Fitting an antibody to a mixed surface on phosphoglucosamine mutase

How does an antibody recognize a surface where aromatic rings, an acidic side chain and glycine-rich backbone lie side by side? Greasy groups gain from leaving water, while polar groups need new partners once buried. This site on phosphoglucosamine mutase from Mycolicibacterium poses both problems. All structures and outcomes here are computed predictions, and none has been measured in an experiment.

The target sequence, possibly a single domain: MMLSLAIYTFGEFGGSSVRSRDVSAAEADAALEEATRDAERDSGRVRSAYSGDLGRGFQVGNGLDPTYKLILLSRY

The starting antibody Fv: VH: EVQLLESGGGLVQPGGSLRLSCAASGFTFEDYGMSWVRQAPGKGLEWVSAISGSSGTTYYADSVKGRFTISRDNSKNTLYLQMNSLRDEDTAVYYCAKKSVGRFAHALADWGQGTLVTVSS VL: DIQMTQSPSSLSASVGDRVTITCQASQDITFILNWYQQRPGKAPKLLIFEATNLHTGVPSRFSGSGSGTDFTFTISSLQPEDIATYYCQQWSSQPLTFGQGTKLEIK

Modelled complex:
């Protein structure tokens, strides 16, 4: 079974973008963790768990950086 | 307590200019993005412009691009909207609004009570 | 531009009724959708952000749901003070756009 791993970047006043790729169910959790850690590289960035209709994953950002990311695993 | 107080509205002829001000208090002004939203009489809400807190980056709706300029003076805790080449369709109540405080929240959490701009020949 | 279409444009309901308002985006906005209340003669007030999260101080009778293009706002038991116009707003893409509004009246 294939899942979609998407990385959304949300700007402060709109201007979102997305990059995505297919991952196998076996690779999905590792791929999500790798992408989430990549998003956290700057000091002060934190993750918050996301689970909803779109899928599961993490929101990543900080209080002084108005741009944030959503790293999302979803089913086709 | 967040407070936003708009001023500078009034009656102006088409082609004229006005400068709106929004005095802010109750938060660290320079840390937060701000926006202007307008509402024509009897109509819905329309986003006009926004400005980032940290970078000072500005954003405009197409209907006002080139005519309106948003700015801020962080030393005075004041947001501005310079409106030039005014048209009849710019007649509206103009609201000053503060972007929400949450790390992941993109919303206009605090609003002023608005100032009326009437553009009439 | 992302168009936001609310349904219905207006409605009347009785105190205690469950009220549902929908908002449809012209393209996928994930969950970046807010709901505002504007009482007559007053400034808008944020009720719900990111589709489902209640803003601080908002009564629990208000709720939101949905993702992608289809969103729902619900008042579980209508109160007299809920007379207002309700607006959805997307924050996914510039220009930030509002729905046309839903005017709610009490019978």
């Amino acid at each position: 079974m294939m899942l979609s791993l998407a990385i959304y970047t949300f700007g402060e006043f709109g201007g979102s973008s997305v990059r995505s790729r297919d991952v196998s169910a076996a690779e999905a959790d590792a791929a999500l963790e790798e992408a989430t850690r990549d998003a956290e590289r700057d000091s002060g960035r934190v993750r918050s768990a996301y689970s909803g209709d779109l899928g599961r994953g993490f929101q990543v950002g900080n209080g002084l950086d108005p741009t944030y990311k959503l790293i999302l695993l979803s089913r086709y | 307590e967040v407070q936003l107080l708009e001023s500078g509205g009034g009656l102006v002829q088409p082609g004229g200019s006005l400068r709106l001000s929004c005095a802010a208090s109750g938060f660290t002004f320079e840390d937060y993005g701000m926006s202007w939203v307008r509402q024509a009489p009897g109509k819905g809400l329309e986003w006009v412009s926004a400005i980032s807190g940290s970078s000072g980056t500005t954003y405009y709706a197409d209907s006002v691009k080139g005519r309106f300029t948003i700015s801020r003076d962080n030393s005075k805790n004041t947001l501005y909207l310079q409106m030039n080449s005014l048209r009849d369709e710019d007649t509206a109540v103009y609201y000053c609004a503060k972007k929400s405080v949450g790390r992941f929240a993109h919303a206009l959490a605090d609003w002023g009570q608005g100032t009326l701009v009437t553009v009439s020949s | 531009d992302i168009q936001m279409t609310q349904s219905p444009s207006s409605l009347s309901a009785s105190v205690g009724d469950r009220v549902t308002i929908t908002c449809q985006a012209s393209q996928d906005i994930t969950f970046i959708l807010n709901w505002y209340q504007q009482r007559p003669g007053k400034a808008p007030k944020l009720l719900i952000f990111e589709a489902t999260n209640l803003h601080t101080g908002v009564p629990s009778r208000f709720s939101g749901s949905g993702s992608g293009t289809d969103f729902t706002f619900t008042i579980s038991s209508l109160q007299p003070e809920d007379i207002a116009t309700y607006y959805c707003q997307q924050w996914s893409s510039q220009p930030l756009t509002f729905g046309q509004g839903t005017k709610l009246e009490i019978k």

The prefixes H: and L: mark the antibody's heavy and light chains, and target residues have no prefix. Numbering runs sequentially along each chain.

At the start, both chains surround the target's F13, and H:S52 hydrogen bonds to E12. CDR-L1 lies against Y8, F10 and their neighbors, while CDR-H3 reaches Q59 and Y68. Each step alters the best design so far, called the reference.

Step 1, L:Q94->R in CDR-L3, leaves predicted binding about the same. Arginine keeps glutamine's hydrogen bond to the F13 backbone and adds one to the G14 backbone, while light chain contacts with Y50 and L54 fade. Either long polar side chain seems to serve, and the reference stays.

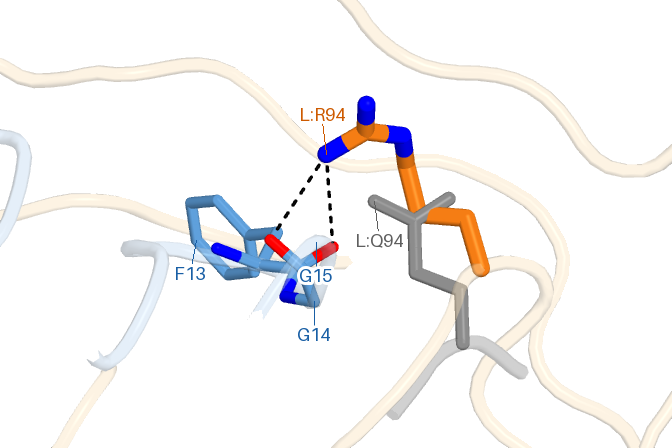
L:Q94->R beside F13, G14 and G15, with the old side chain gray, the new one orange and target residues blue. These views use one predicted model apiece and draw its polar contacts as dashes; the discussion ignores those that don't recur across predictions.

Step 2 pairs L:T30->W in CDR-L1 with L:E50->M in CDR-L2 and is predicted to improve binding. Tryptophan gives up threonine's contacts with F10 and L54 but spreads from Y8 across S16, S17 and V18. Methionine rests on F10, where glutamate only grazed Q59 and Y68. Better burial of these strands is a plausible cause, though neither substitution is tested alone. Both enter the reference.

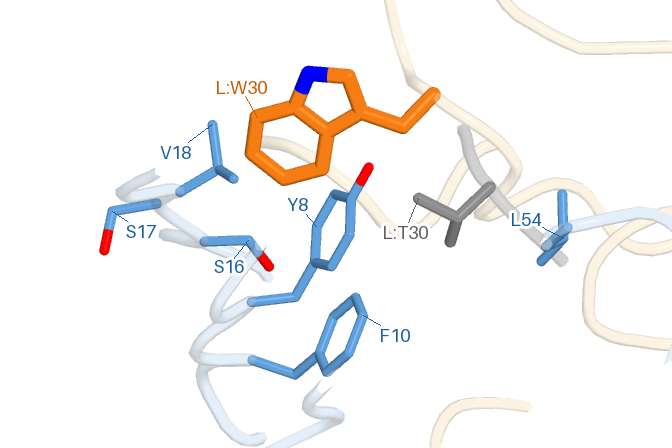
L:T30->W with Y8, F10, S16, S17, V18 and L54.

Step 3 combines L:W91->F, L:S92->H and L:Q94->R in CDR-L3, and is predicted to impair binding severely. No reliable complex emerges, so the set is dropped. Phenylalanine lacks the ring NH with which tryptophan can bond to the E12 backbone, a possible cause that this step cannot isolate.

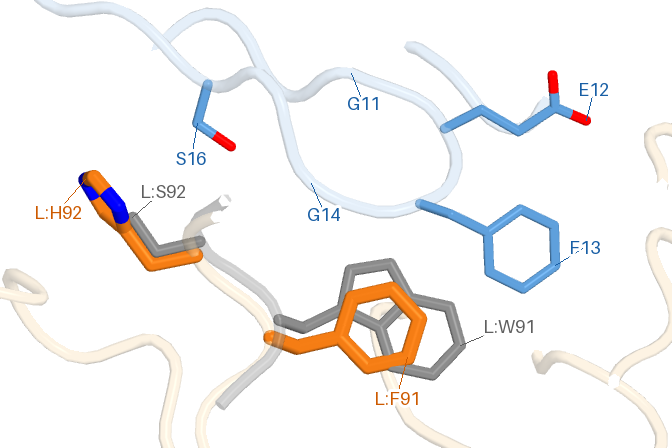
L:W91->F and L:S92->H near G11, E12, F13, G14 and S16.

In step 4, H:T58->I and H:Y59->Q in CDR-H2 are predicted to impair binding greatly. The threonine has no stable target contact, while the tyrosine leans on F13. The variant cannot be placed with confidence, leaving the cause unclear, and neither substitution is kept.

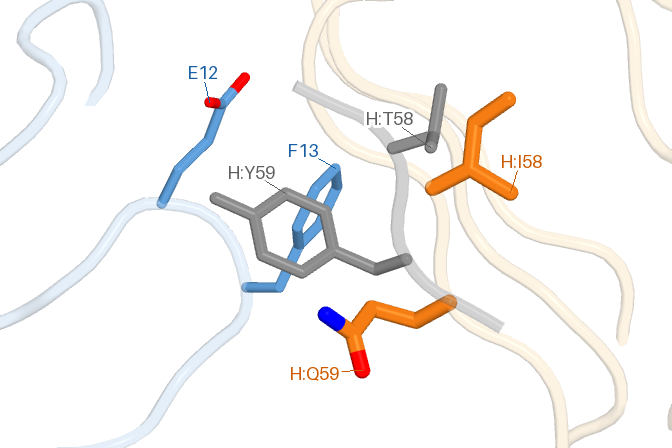
H:T58->I and H:Y59->Q near E12 and F13.

Step 5 makes H:Y32->H in CDR-H1 with H:I51->L and H:Y59->K in CDR-H2, and predicted binding is essentially unchanged. Histidine still meets L64, and position 51 still only brushes F13. Lysine loses tyrosine's contact with F13, suggesting that this ring is dispensable, at least in this combination. The reference stands.

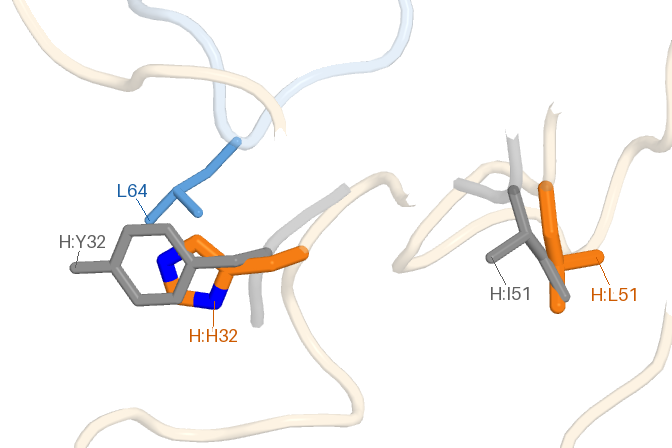
H:Y32->H and H:I51->L, shown with L64.

Step 6, H:G33->V in CDR-H1, is predicted to impair binding. Valine presses against E12 and F13, which glycine hardly reaches, but the hydrogen bond from H:S52 to E12 disappears. Crowding a carboxylate with a purely nonpolar group probably costs more than the packing returns. Glycine stays.

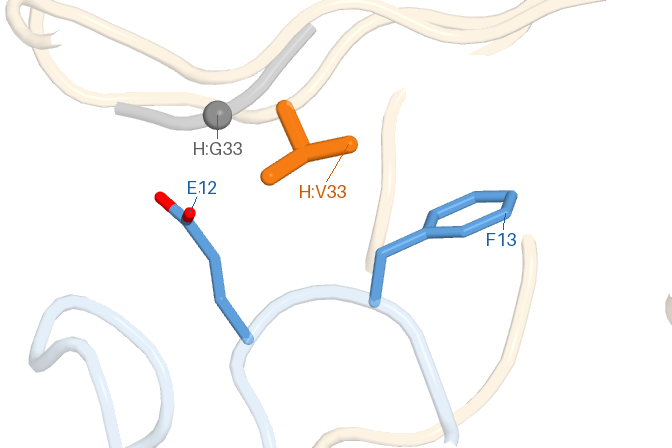
H:G33->V beside E12 and F13.

Step 7 joins H:S52->V in CDR-H2 to L:I32->R in CDR-L1, a pair predicted to impair binding sharply. Valine cannot supply serine's hydrogen bond to E12, and arginine puts a charge where isoleucine meets F10. Either could be costly, but there is no dependable modelled complex to check. Both are discarded.

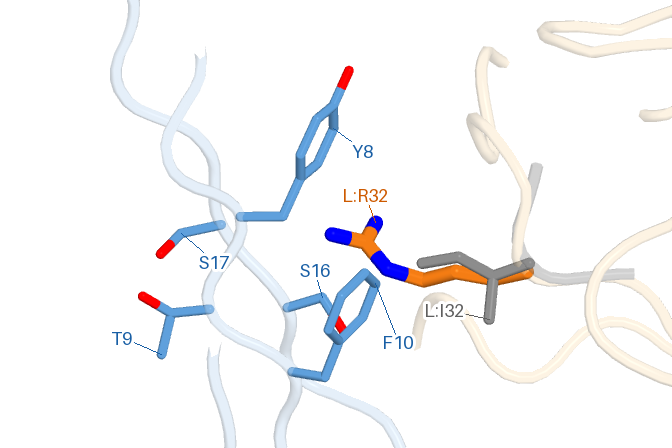
L:I32->R laid onto the earlier design's pose, near Y8, T9, F10, S16 and S17.

Step 8 brings together H:T57->G, H:H106->Q and L:S92->H, and is predicted to improve binding. In CDR-H3, glutamine keeps histidine's packing against F10 and Y68 and its hydrogen bond to the G11 backbone, but no longer presses on G11 or E12. L:H92 preserves the backbone pairing with G15 and S16, and position 57 in CDR-H2 has no stable contact before or after. The contacts do not clearly explain the gain. All three join the reference.

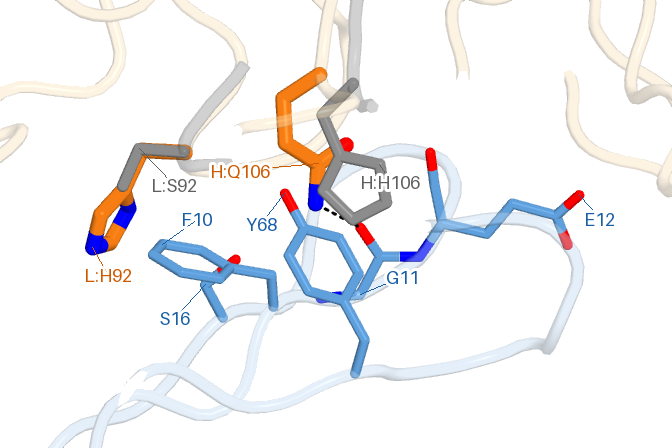
H:H106->Q and L:S92->H with F10, G11, E12, S16 and Y68.

Step 9, H:Q106->F, is predicted to impair binding. Phenylalanine still touches F10 and Y68 but cannot hydrogen bond to G11, and the neighboring H:A105 loses its backbone bond to Y68. Despite its aromatic surroundings, this position seems to favor a polar group, which both glutamine and histidine offer. Glutamine remains.

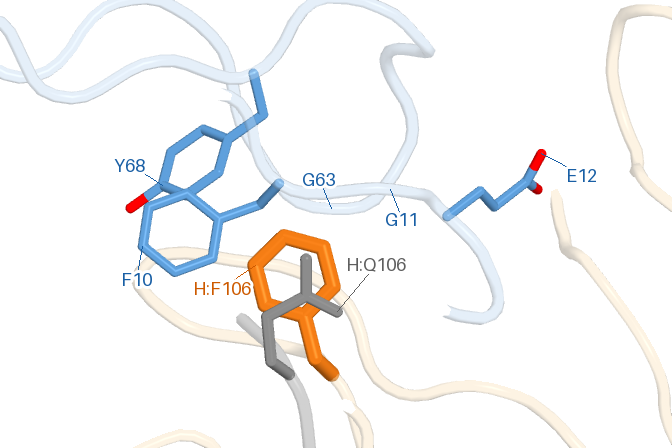
H:Q106->F among F10, G11, E12, G63 and Y68.

In step 10, H:G33->T is predicted to improve binding. Threonine fills the space beside E12 and F13 and hydrogen bonds to E12, while the framework's H:W47 gains contact with F13. Valine has nearly the same shape, so the hydroxyl likely makes the difference by giving the carboxylate a partner, although valine was tried in an earlier reference. Threonine is carried forward.

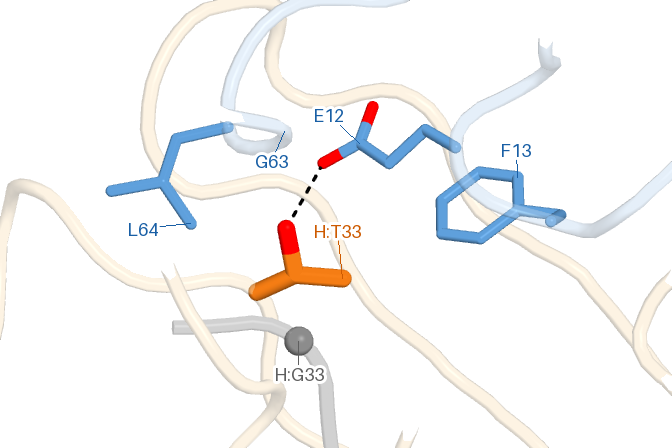
H:G33->T with E12, F13, G63 and L64.

Step 11, H:V101->F in CDR-H3, is predicted to impair binding strongly. The ring meets N62 and L64 just as valine does, but H:S54 and H:K99 lose their hydrogen bonds to the backbone of L64 and G63, respectively. The extra bulk may push this target loop out of place, and valine is retained.

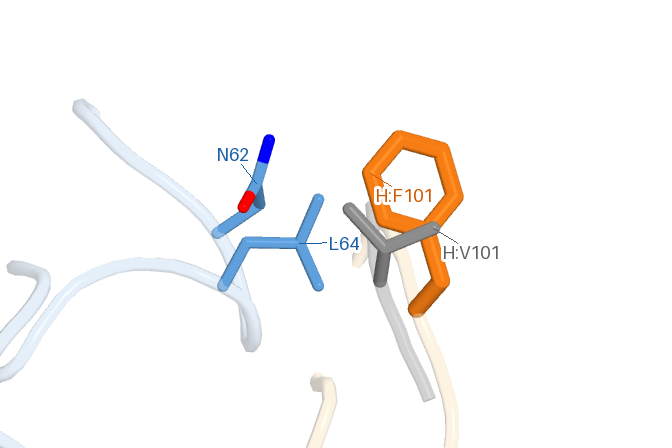
H:V101->F beside N62 and L64.

Step 12 makes H:G57->R, H:Y59->F and L:F31->L, which together are predicted to impair binding severely. Arginine gains a salt bridge to E12, and phenylalanine keeps the F13 contact. In CDR-L1, however, leucine merely grazes L54, where the old ring covered Y8, F10 and L54. Backbone bonds from H:G102 to Q59 and N62 also vanish. These losses may outweigh the salt bridge, and the set is rejected.

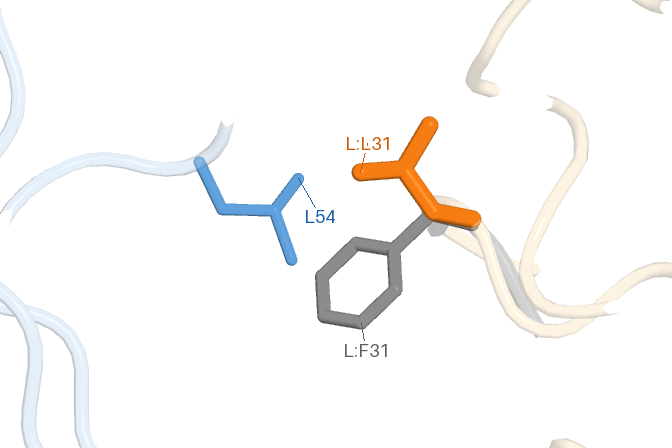
L:F31->L near L54, with the old binder laid onto the new pose.

Step 13, H:T33->K, is predicted to impair binding by a wide margin. Lysine forms a salt bridge with E12 and reaches the backbone of G63, L64 and D65. Meanwhile H:W47 leaves F13, H:S54 loses L64 and H:V101 loses N62. The long side chain may disrupt its neighbors in a space that compact threonine fits, so the added bonds bring no benefit. Threonine stays.

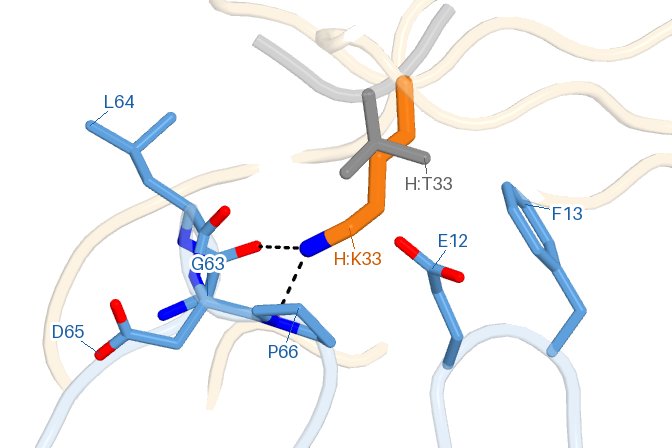
H:T33->K with E12, F13, G63, L64, D65 and P66.

In step 14, H:G57->D, H:V101->L and L:F31->Y are predicted to impair binding greatly. Aspartate might repel E12, leucine adds bulk beside N62 and L64, and tyrosine brings a hydroxyl toward Y8, F10 and L54. Without a trustworthy placement of the variant, these remain guesses. None is adopted.

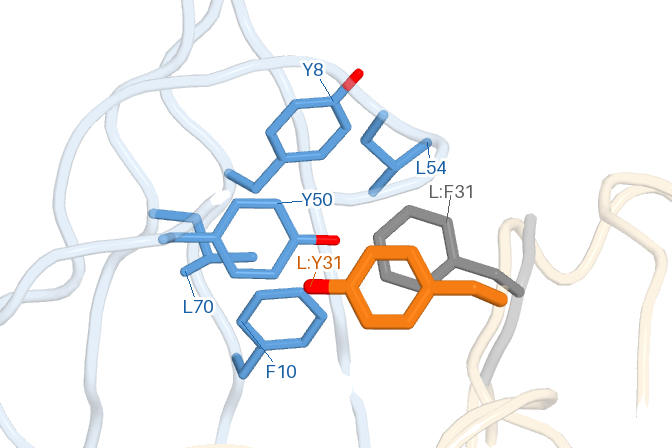
L:F31->Y with Y8, F10, Y50, L54 and L70.

Step 15 couples H:F104->Y in CDR-H3 with L:S93->N in CDR-L3 and is predicted to impair binding sharply. Phenylalanine sits against Y50 and L70 with its backbone bonded to Q59, whereas tyrosine holds no stable contact. Position 93 is peripheral in both designs. A hydroxyl poorly suited to this hydrophobic patch is the likelier cause, though unproven, and the reference is unchanged.

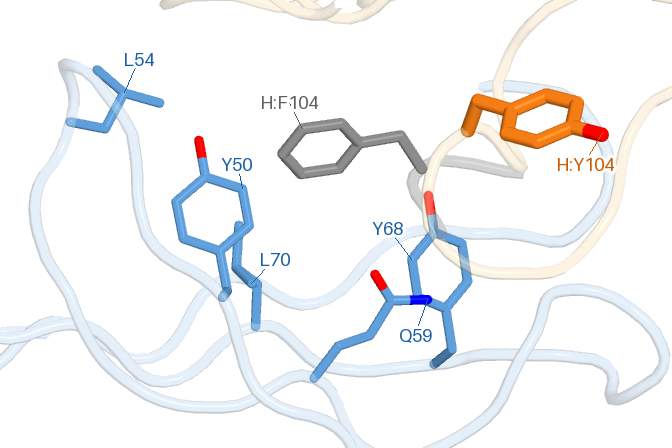
H:F104->Y with Y50, L54, Q59, Y68 and L70.

Step 16, H:T33->G with L:W30->D, is predicted to impair binding strongly. Glycine gives up threonine's hydrogen bond and packing. Aspartate touches only V18, where tryptophan also covered Y8, F10, S16 and S17. Step 10 suggests that the reversion carries part of the cost, and uncovering the strands probably adds to it. Both are dropped.

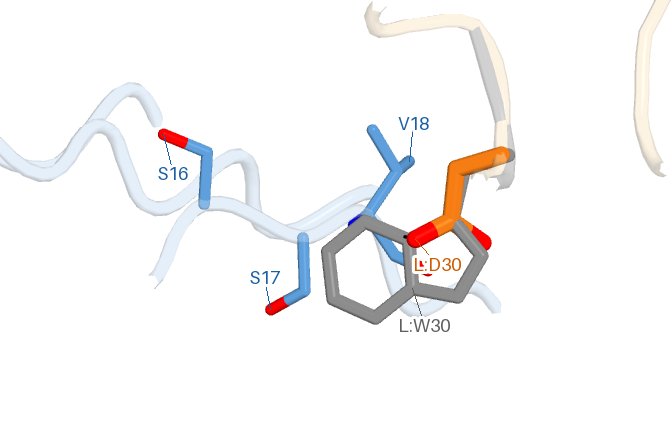
L:W30->D near S16, S17 and V18, with the old binder laid onto the new pose.

Step 17 makes H:F104->V alone, and it is predicted to impair binding severely. Valine keeps L70 and the backbone bond to Q59 but trades Y50 for F10. Nearby, H:G102 and H:A105 lose their backbone bonds to N62 and Y68. Hydrophobicity alone appears insufficient: the phenyl ring's shape may help position the whole loop. Phenylalanine is kept.

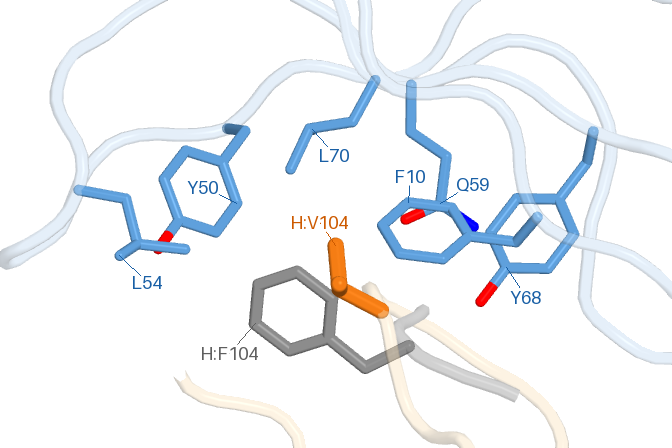
H:F104->V with F10, Y50, L54, Q59, Y68 and L70.

Step 18, L:Q94->A, is predicted to impair binding greatly. Alanine scarcely reaches F13, losing both the hydrogen bond to its backbone and the packing against F13 and G14. Since arginine is tolerated in step 1, the position seems to need reach and a hydrogen bond donor. Glutamine stays.

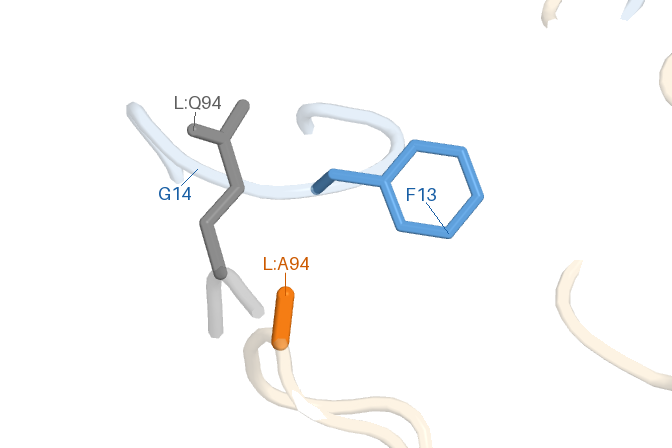
L:Q94->A beside F13 and G14.

The best design overall is the reference set in step 10, which is predicted to bind far better than the start and has a confidently modelled interface. It carries H:G33->T, H:T57->G, H:H106->Q, L:T30->W, L:E50->M and L:S92->H.

Its sequence: VH: EVQLLESGGGLVQPGGSLRLSCAASGFTFEDYTMSWVRQAPGKGLEWVSAISGSSGGTYYADSVKGRFTISRDNSKNTLYLQMNSLRDEDTAVYYCAKKSVGRFAQALADWGQGTLVTVSS VL: DIQMTQSPSSLSASVGDRVTITCQASQDIWFILNWYQQRPGKAPKLLIFMATNLHTGVPSRFSGSGSGTDFTFTISSLQPEDIATYYCQQWHSQPLTFGQGTKLEIK

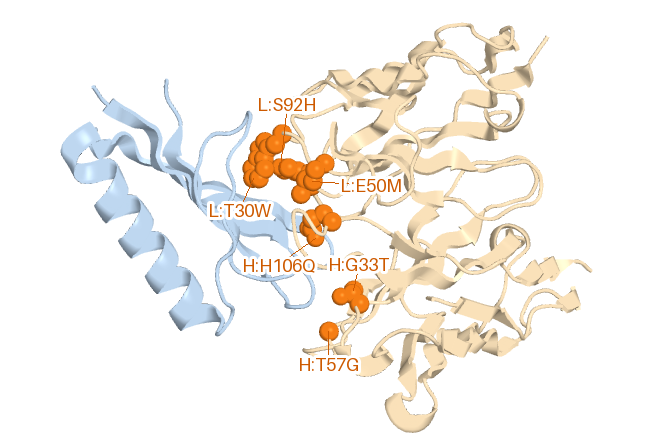
The whole final complex, with the target pale blue, the binder pale orange and side chains that differ from the start as orange spheres.

The predictions favor a binder that covers this target's rings while giving its polar groups partners. Around E12, that means small hydroxyl side chains at H:T33 and H:S52, with H:W47, H:A50 and the apparently more replaceable H:Y59 enclosing F13. Over Y8 and F10, it means a broad nonpolar surface from L:W30, L:F31, L:I32 and L:M50. In CDR-H3, the preferred fit is a plain phenyl ring at H:F104 against Y50 and L70, and a compact H:V101 beside N62 and L64.

The exposed backbone from G11 to S16 is best met by hydrogen bonding side chains at H:Q106, L:W91 and L:Q94, along with the main chain of L:H92. The predictions argue against a purely greasy or long charged residue at heavy position 33, a bulky ring at 101, a smaller or more polar side chain at 104, and removing the polar tips of H:Q106 or L:Q94. Even a new salt bridge to E12 is not expected to pay if the surrounding contacts are lost.